Designing a minibinder against an Enterococcus minor capsid protein

A phenylalanine sits on a strand of this target, with a second one two places along, a helix nearby and loops bearing both charged and oily side chains. The protein is the minor capsid protein of Enterococcus hulanensis, or possibly one domain of it. All structures and outcomes here are model predictions, and experiments might tell a different story.

Target sequence: MDFLDRLNDSINSIPNLPVKIKKGYLSEKESLAIYSLPGGRVTQRFYDGSKEETLNYEIGMKSEDGVKVETTLREISDFIENLAELKSRNGSFSFMNISIASKPFIGPTETQDWFVFLLEIQAKIITY

Starting binder: DKKLEKLERKFKILQNIAKFIIYLMRQFEQEGDEIYARWIKIMLEQFRKNAEEFIRMAEELLQ

Co-folded model of the target and the binder:
Amino acid sequence: MDFLDRLNDSINSIPNLPVKIKKGYLSEKESLAIYSLPGGRVTQRFYDGSKEETLNYEIGMKSEDGVKVETTLREISDFIENLAELKSRNGSFSFMNISIASKPFIGPTETQDWFVFLLEIQAKIITY
Amino acid sequence: DKKLEKLERKFKILQNIAKFIIYLMRQFEQEGDEIYARWIKIMLEQFRKNAEEFIRMAEELLQ
């Protein structure tokens, strides 16, 4: 199921994005990452064996430049709020909608020289 | 040599915190959202801690 790959491709198409989003965790350097959160569920099952489900993700950005972190996540948040369509390359999902579950907020840092902001999103899709 | 590099690094951190504080103050002035005031307080505390460390590191170089 290629939903997250297509979402990342779409986010990475944002003009002047300072760093590409990648699946996984924030690195030791400036990075932008997306990873799954708990609380996703099947909300409906259909006769053909397909299902409607919610998926929860967190997007984090880390940089020594706090303005860059806040503005980048705000731009991604705005982009996601206006995302109307996302197509699977292999027919594994149909897009229903995506929303901002939590506006950008300051995330935990272990050092004083990095800024981390976090953004929480929820997608609703049909998987086949 | 390496001690001076660490001091220069700390100065960069202070610059970045200060730039972010000023940015947040402008956002607070424009939008009035109390979240910016909360973030500013957090950043001011981080600035103070890094500034104290900078002074200690500079004093070490005098020895």
């Amino acid at each position: 199921m290629d939903f997250l790959d297509r979402l990342n491709d779409s986010i990475n198409s944002i003009p002047n994005l300072p760093v590409k989003i990648k699946k996984g965790y924030l690195s030791e350097k400036e990075s932008l990452a997306i990873y799954s959160l708990p609380g996703g569920r099947v909300t409906q099952r259909f006769y053909d064996g397909s299902k409607e489900e919610t998926l929860n993700y967190e997007i984090g950005m880390k940089s020594e430049d706090g303005v860059k972190v806040e503005t980048t996540l705000r731009e991604i948040s705005d982009f996601i709020e206006n995302l109307a369509e996302l197509k699977s390359r292999n027919g594994s999902f149909s897009f229903m909608n995506i929303s901002i579950a939590s506006k950008p907020f300051i995330g935990p840092t272990e050092t004083q020289d990095w800024f981390v902001f976090l953004l929480e999103i929820q997608a609703k899709i049909i998987t086949y | 040599d390496k001690k001076l590099e660490k001091l220069e690094r700390k100065f960069k951190i202070l610059q970045n915190i200060a730039k972010f504080i000023i940015y947040l103050m402008r956002q607070f002035e424009q939008e009035g959202d109390e979240i910016y005031a909360r973030w500013i307080k957090i950043m001011l505390e981080q600035f103070r801690k890094n500034a104290e460390e900078f002074i200690r590191m500079a004093e070490e170089l005098l020895q």

The 63-residue binder has two helices and begins without a reliable pose on the target. Each mutant is built from the working design, the best so far, and compared with it. Mutations are always in the binder, and residues numbered above 63 belong to the target.

1. What does I17M + M43I do? It exchanges oily side chains between the first helix (Ile17) and the second (Met43), neither of which has established contacts. Result: predicted binding is essentially unchanged, and the start remains the working design. Ile43 rests against the target's Phe115, while Met17 only grazes Gln112 and Phe115. That modest contact apparently adds little.

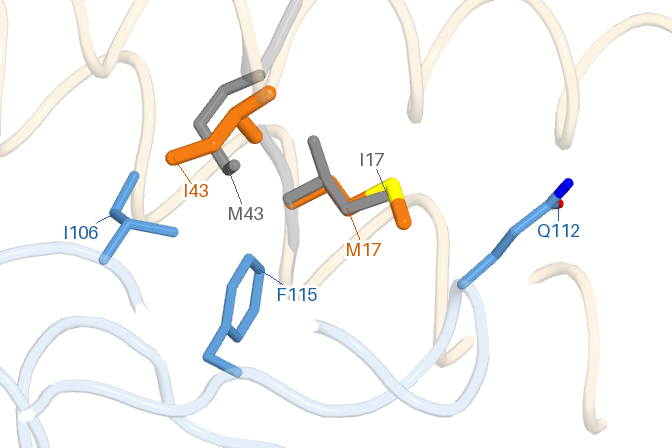
I17M + M43I near Ile106, Gln112 and Phe115, with old side chains in gray, new ones in orange and target residues in blue. The close-ups each come from a single predicted structure, whose polar contacts are dashed; only those that persist from model to model count as bonds in the text.

2. How does N16H + K19A + Y23W fare? Asn16, Lys19 and Tyr23 line up along the first helix, with no known partners. Result: the mutant ranks worse and is dropped. It also lacks a dependable pose, so there are no contacts to explain the decline.

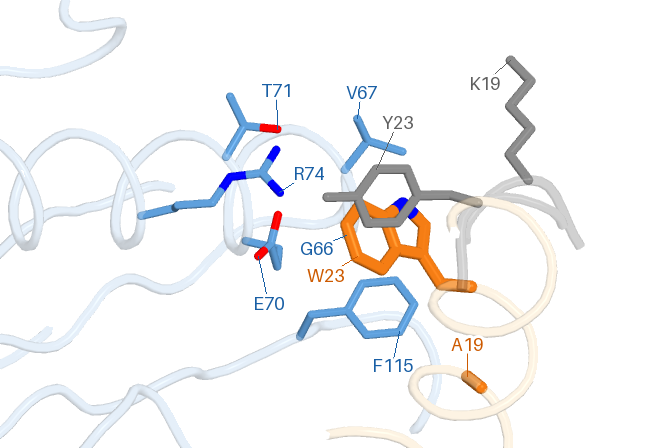
Y23W and K19A with the target's Val67, Glu70, Arg74 and Phe115.

3. What about Y23V + K49A? This shortens Tyr23 on the first helix and Lys49 on the second, again with no defined contacts to lose. Result: the pair is expected to hurt, and the starting design stays. The binder still finds no settled position, leaving the cause unclear.

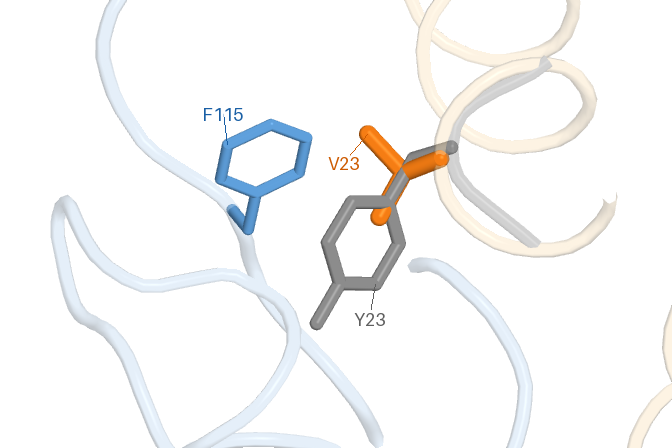
Y23V near the target's Phe115, with the old binder laid onto the new pose.

4. What happens with I13F + N16A? Ile13 and Asn16, a turn apart on the first helix and without established partners, become an aromatic ring and a methyl group. Result: the mutant is predicted to improve binding and becomes the working design. Phe13 lies against the target's Asp113, Trp114 and Phe115, and Ala16 also meets Phe115. The ring probably covers nonpolar surface while the small alanine lets the helix approach closely, though their contributions cannot be separated.

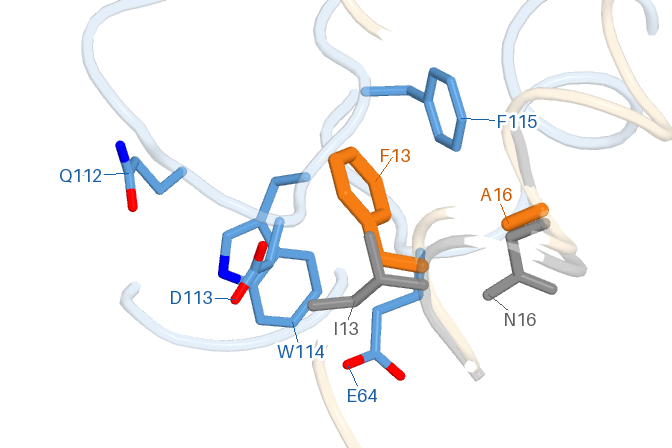
I13F + N16A beside the target's Asp113, Trp114 and Phe115.

5. How does the second helix take M43E + Q46N + E53D? Met43 leans on the target's Phe115, Gln46 brushes Thr109, and Glu53 hydrogen-bonds to Gln112. Result: the mutant ranks far worse and is discarded. No reliable pose survives. Putting a negative charge against the Phe115 ring is a plausible cause, and the shorter Asp53 may also fail to reach Gln112.

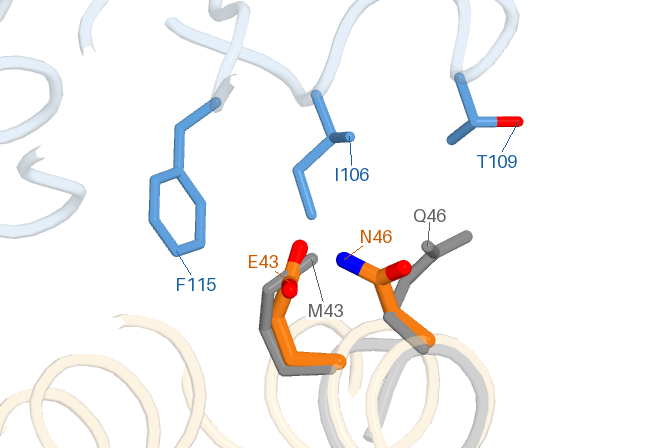
Q46N and M43E, overlaid on the working design's pose, with Ile106, Thr109 and Phe115.

6. What comes of Y23H + I35N? Tyr23 contacts Val67 and Glu70 on the target's helix and hydrogen-bonds to Glu70 and Arg74. Ile35, on the binder's second helix, has no consistent partner. Result: the ranking hardly moves, so the working design stands. His23 keeps the Val67 contact and the bond to Glu70, and Asn35 stays unengaged. The binder's Tyr36 gains a bond to Glu70, while Phe13 loses touch with Trp114. Gains and losses may simply cancel.

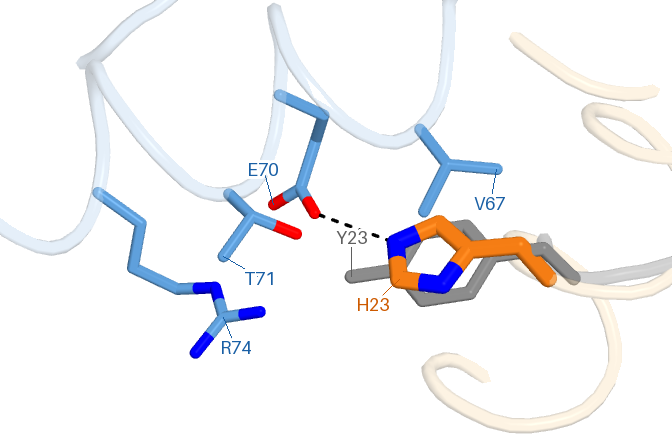
Y23H facing the target's Val67, Glu70, Thr71 and Arg74.

7. What does F20L + W39N bring? Phe20, on the first helix, sits against the target's Gly66, Val67, Glu70, Phe115 and Phe117. Trp39, on the second, covers Pro104, Ile106 and Phe117. Result: a large improvement in predicted binding makes this the working design. Leu20 retains its predecessor's partners except Glu70. Asn39 touches Ile106 and hydrogen-bonds to the backbone of Pro104 and Ile106. The binder's Glu31 and Asp33 now form salt bridges with Lys103, and Ile35 rests against it, although Phe13 leaves Trp114. Removing two bulky rings may let the binder settle against this loop, where an amide can pair with exposed backbone.

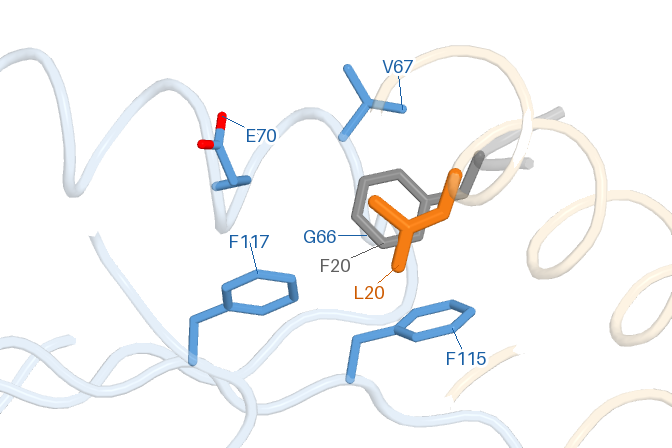
F20L among the target's Gly66, Val67, Glu70, Phe115 and Phe117.

8. How does Q27L + I35N compare? Gln27, on the first helix, hydrogen-bonds to the target's Arg74, and Ile35 now lies against Lys103 and Phe105. Result: these mutations are expected to hurt and are not kept. Leu27 only skims Glu70 and Arg74, and Asn35 scarcely reaches Ser102 and Lys103. The Asp33 salt bridge to Lys103 disappears, and Tyr23 trades packing for a hydrogen bond at Thr71. I35N was tolerated in mutant 6, but here it probably costs useful nonpolar contact, alongside the lost bond to Arg74.

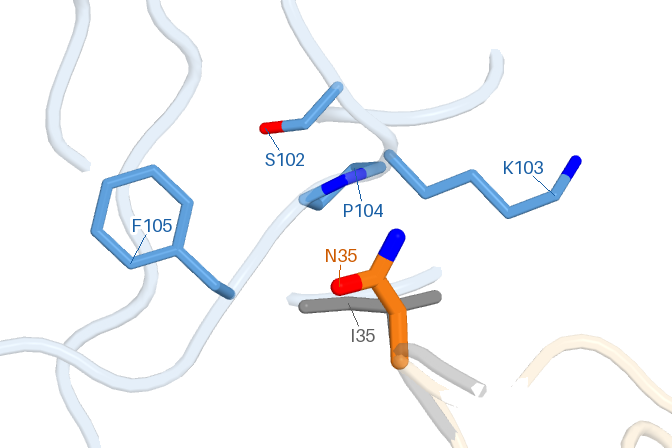
I35N beside the target's Ser102, Lys103, Pro104 and Phe105.

9. What is the effect of K10L + F13Q + Y23D on the first helix? Lys10 grazes the target's Gln112, and Phe13 contacts Asp113 and Phe115. Tyr23 meets Val67, Glu70 and Thr71, hydrogen-bonding to Glu70. Result: the mutant ranks about level, and nothing is carried forward. Leu10 has no steady partner, while Gln13 touches Gln112 and hydrogen-bonds to Asp113. Asp23 keeps Val67 but brings its negative charge close to Glu70. Contacts shift elsewhere too: Asn50 gains a bond to Gln112, and Glu31 loses a salt bridge to Arg74. The new polar bonds may offset the losses and the repulsion.

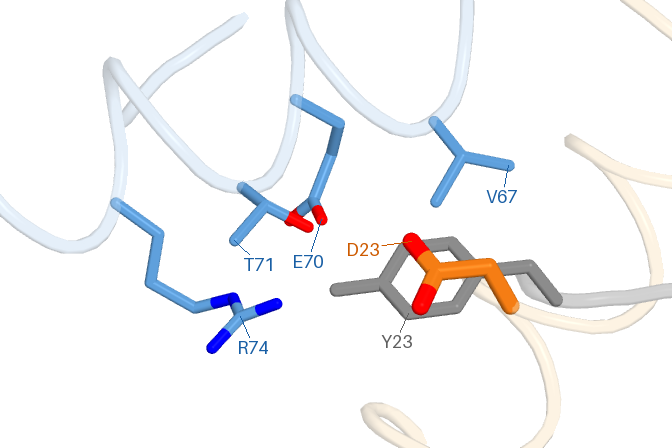
Y23D with the target's Val67, Glu70, Thr71 and Arg74.

10. What follows from I17V + L20E + L24S? Along the first helix, Ile17 touches the target's Phe115, Leu20 nestles among Gly66, Val67, Phe115 and Phe117, and Leu24 brushes Glu70. Result: the mutant is predicted to impair binding severely and is set aside. It has no trustworthy pose. The likeliest reason is Glu20, a charge placed in an oily hollow, though the other mutations also strip away nonpolar surface.

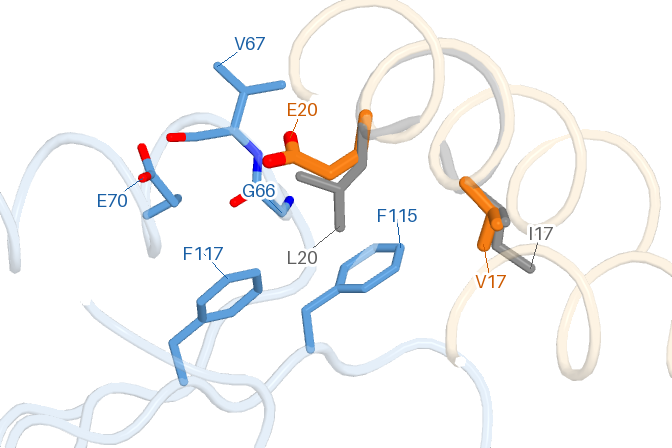
L20E and I17V, overlaid on the working design's pose, with Gly66, Val67, Phe115 and Phe117.

11. Where does A16Y + I17Q + E31Q lead? On the first helix, Ala16 and Ile17 both contact the target's Phe115, and Glu31 forms salt bridges with Arg74 and Lys103. Result: it ranks much worse, leaving the working design in place. The pose becomes uncertain. Tyrosine may not fit where alanine sat, Gln17 offers Phe115 a polar neighbor, and Gln31 cannot form salt bridges. Any of these could contribute.

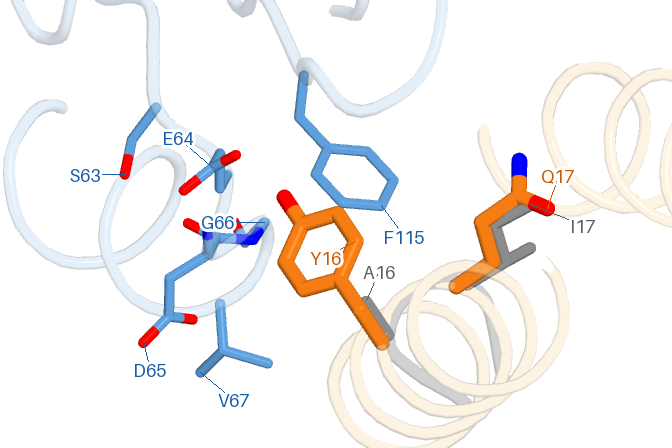
A16Y and I17Q, overlaid on the working design's pose, with Glu64, Gly66, Val67 and Phe115.

12. And F13W + K19Y + N39E? Phe13 lies against the target's Asp113 and Phe115, and Lys19 just reaches Val67. Asn39 touches Ile106 and bonds to the backbone of Pro104 and Ile106. Result: the combination is expected to hurt badly and is rejected. The model can no longer place the binder with confidence. Glutamate lacks asparagine's hydrogen-bond donor, which may undo the backbone pairing, and the larger side chains at 13 and 19 may crowd the interface.

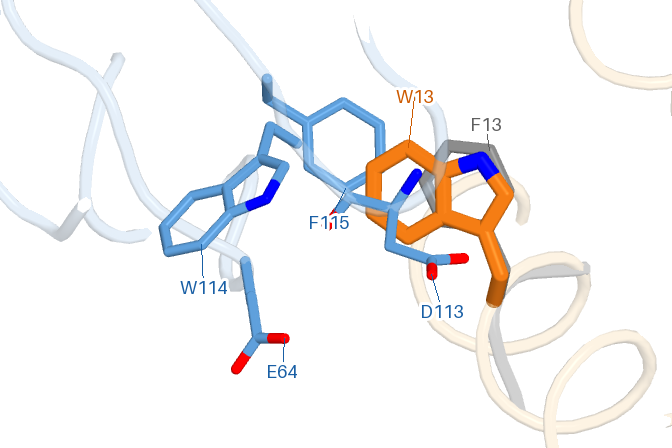
F13W, overlaid on the working design's pose, with Glu64, Asp113, Trp114 and Phe115.

13. What does L20D + E31R + Y36F change? Leu20 fills the hollow by the target's Phe115 and Phe117, and Glu31 pairs with Arg74 and Lys103. Tyr36, on the second helix, hydrogen-bonds to Arg74 and touches Lys103. Result: predicted binding falls sharply, and the working design is retained. No clear pose emerges. As in mutant 10, an acid at position 20 is suspect, but Arg31 would also face positive charges, and Phe36 lacks the hydroxyl for bonding to Arg74.

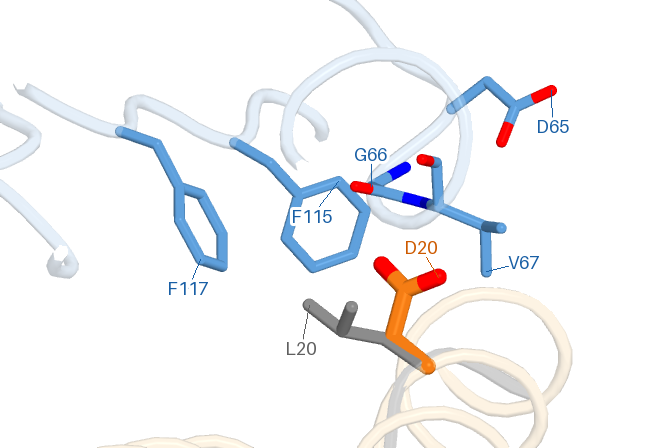
L20D, overlaid on the working design's pose, with Gly66, Val67, Phe115 and Phe117.

14. How does Y23H + M43A + Q46M turn out? Tyr23 contacts the target's Val67, Glu70 and Thr71 and bonds to Glu70. On the second helix, Met43 touches Ile106 and Phe115, while Gln46 has no consistent partner. Result: this mutant ranks better and takes over as the working design. His23 keeps Val67 and Glu70, hydrogen bond included. Ala43 only grazes Ile106, but Met46 now reaches Phe115, and Asn39 adds contact with Phe105. Leu20 loses Val67, and Glu31 its bridge to Arg74. Since Y23H was part of a neutral pair earlier, the gain may come from covering Phe115 from position 46 instead of 43, though no mutant tests this alone.

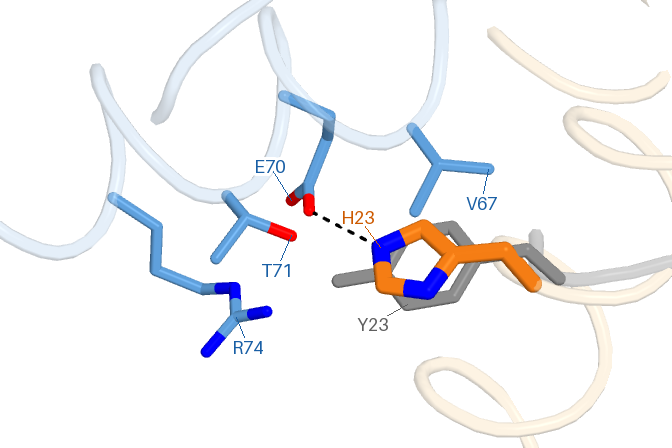
Y23H next to the target's Val67, Glu70, Thr71 and Arg74.

15. What about E34M + A37K? Glu34 and Ala37 sit early in the second helix, without steady contact with the target. Result: binding is predicted to stay much the same, and the mutations are left behind. Neither Met34 nor Lys37 finds a lasting partner, which likely explains the indifference.

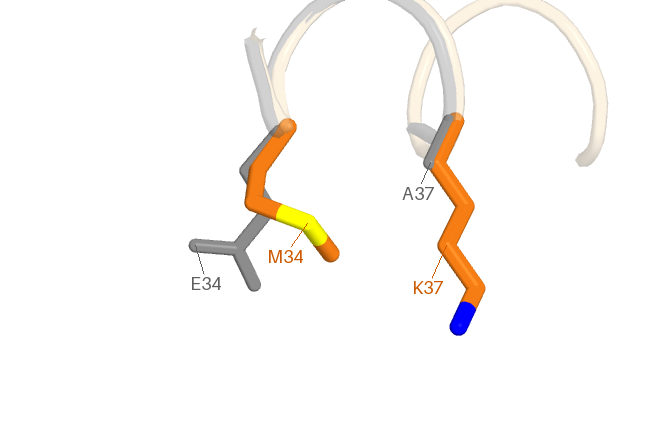
E34M + A37K, with no target residue close enough to be drawn.

16. What does K19P + H23N do to the first helix? Lys19 brushes the target's Val67, while His23 touches Val67 and Glu70 and hydrogen-bonds to the latter. Result: the pair is predicted to impair binding and is not adopted. Pro19 still grazes Val67. Asn23 keeps Val67 and the hydrogen bond but no longer lies against Glu70, and Gln27 gains contact with Arg74. These shifts are small, so proline's tendency to disrupt a helix may be the larger cost.

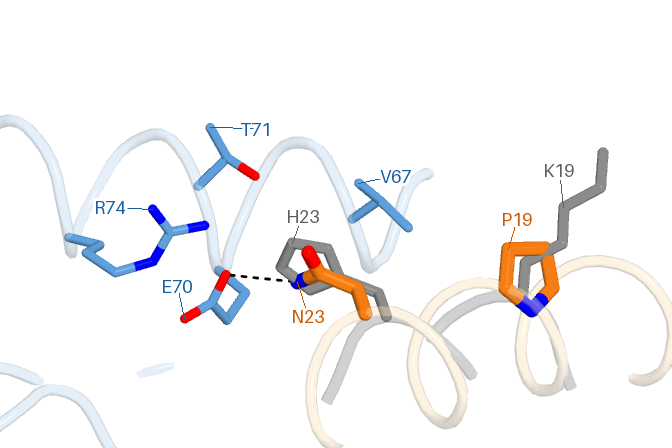
H23N and K19P with the target's Val67, Glu70, Thr71 and Arg74.

The best design is mutant 14, which carries I13F + N16A + F20L + Y23H + W39N + M43A + Q46M. It ranks far better than the start and has a confidently predicted interface.

Final binder: DKKLEKLERKFKFLQAIAKLIIHLMRQFEQEGDEIYARNIKIALEMFRKNAEEFIRMAEELLQ

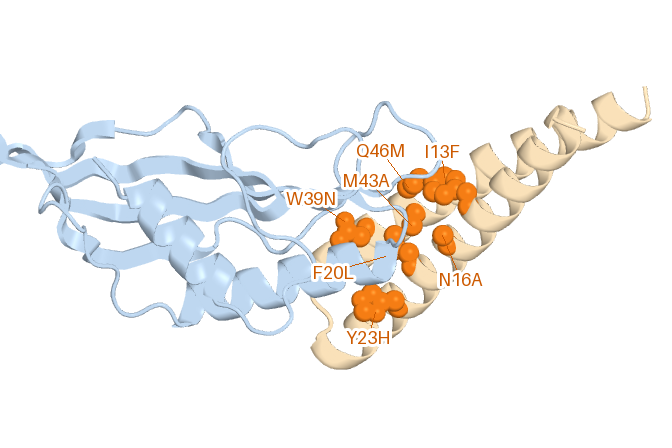
The final complex, with the target in pale blue, the binder in pale orange and side chains that differ from the start as orange spheres.

What does this target want? The predictions favor nonpolar cover for its Phe115, supplied by the binder's Phe13, Ala16, Ile17, Leu20 and Met46. They favor a small side chain at 16 and a medium, oily one at 20, where leucine also meets Gly66 and Phe117. Position 13 appears more flexible, since a mutant with glutamine there holds level.

Along the target's loop from Lys103 to Ile106, the predictions favor acids at binder positions 31 and 33 for Lys103, oily side chains at 35 and 42 for Phe105 and Ile106, and asparagine at 39 to pair with the backbone. At 23, histidine or tyrosine can touch Val67 and hydrogen-bond to Glu70.

The changes to avoid are inferred from combined mutations: acids at 20, 39 or 43, bulk at 16, loss of the negative charge at 31, and proline within the first helix.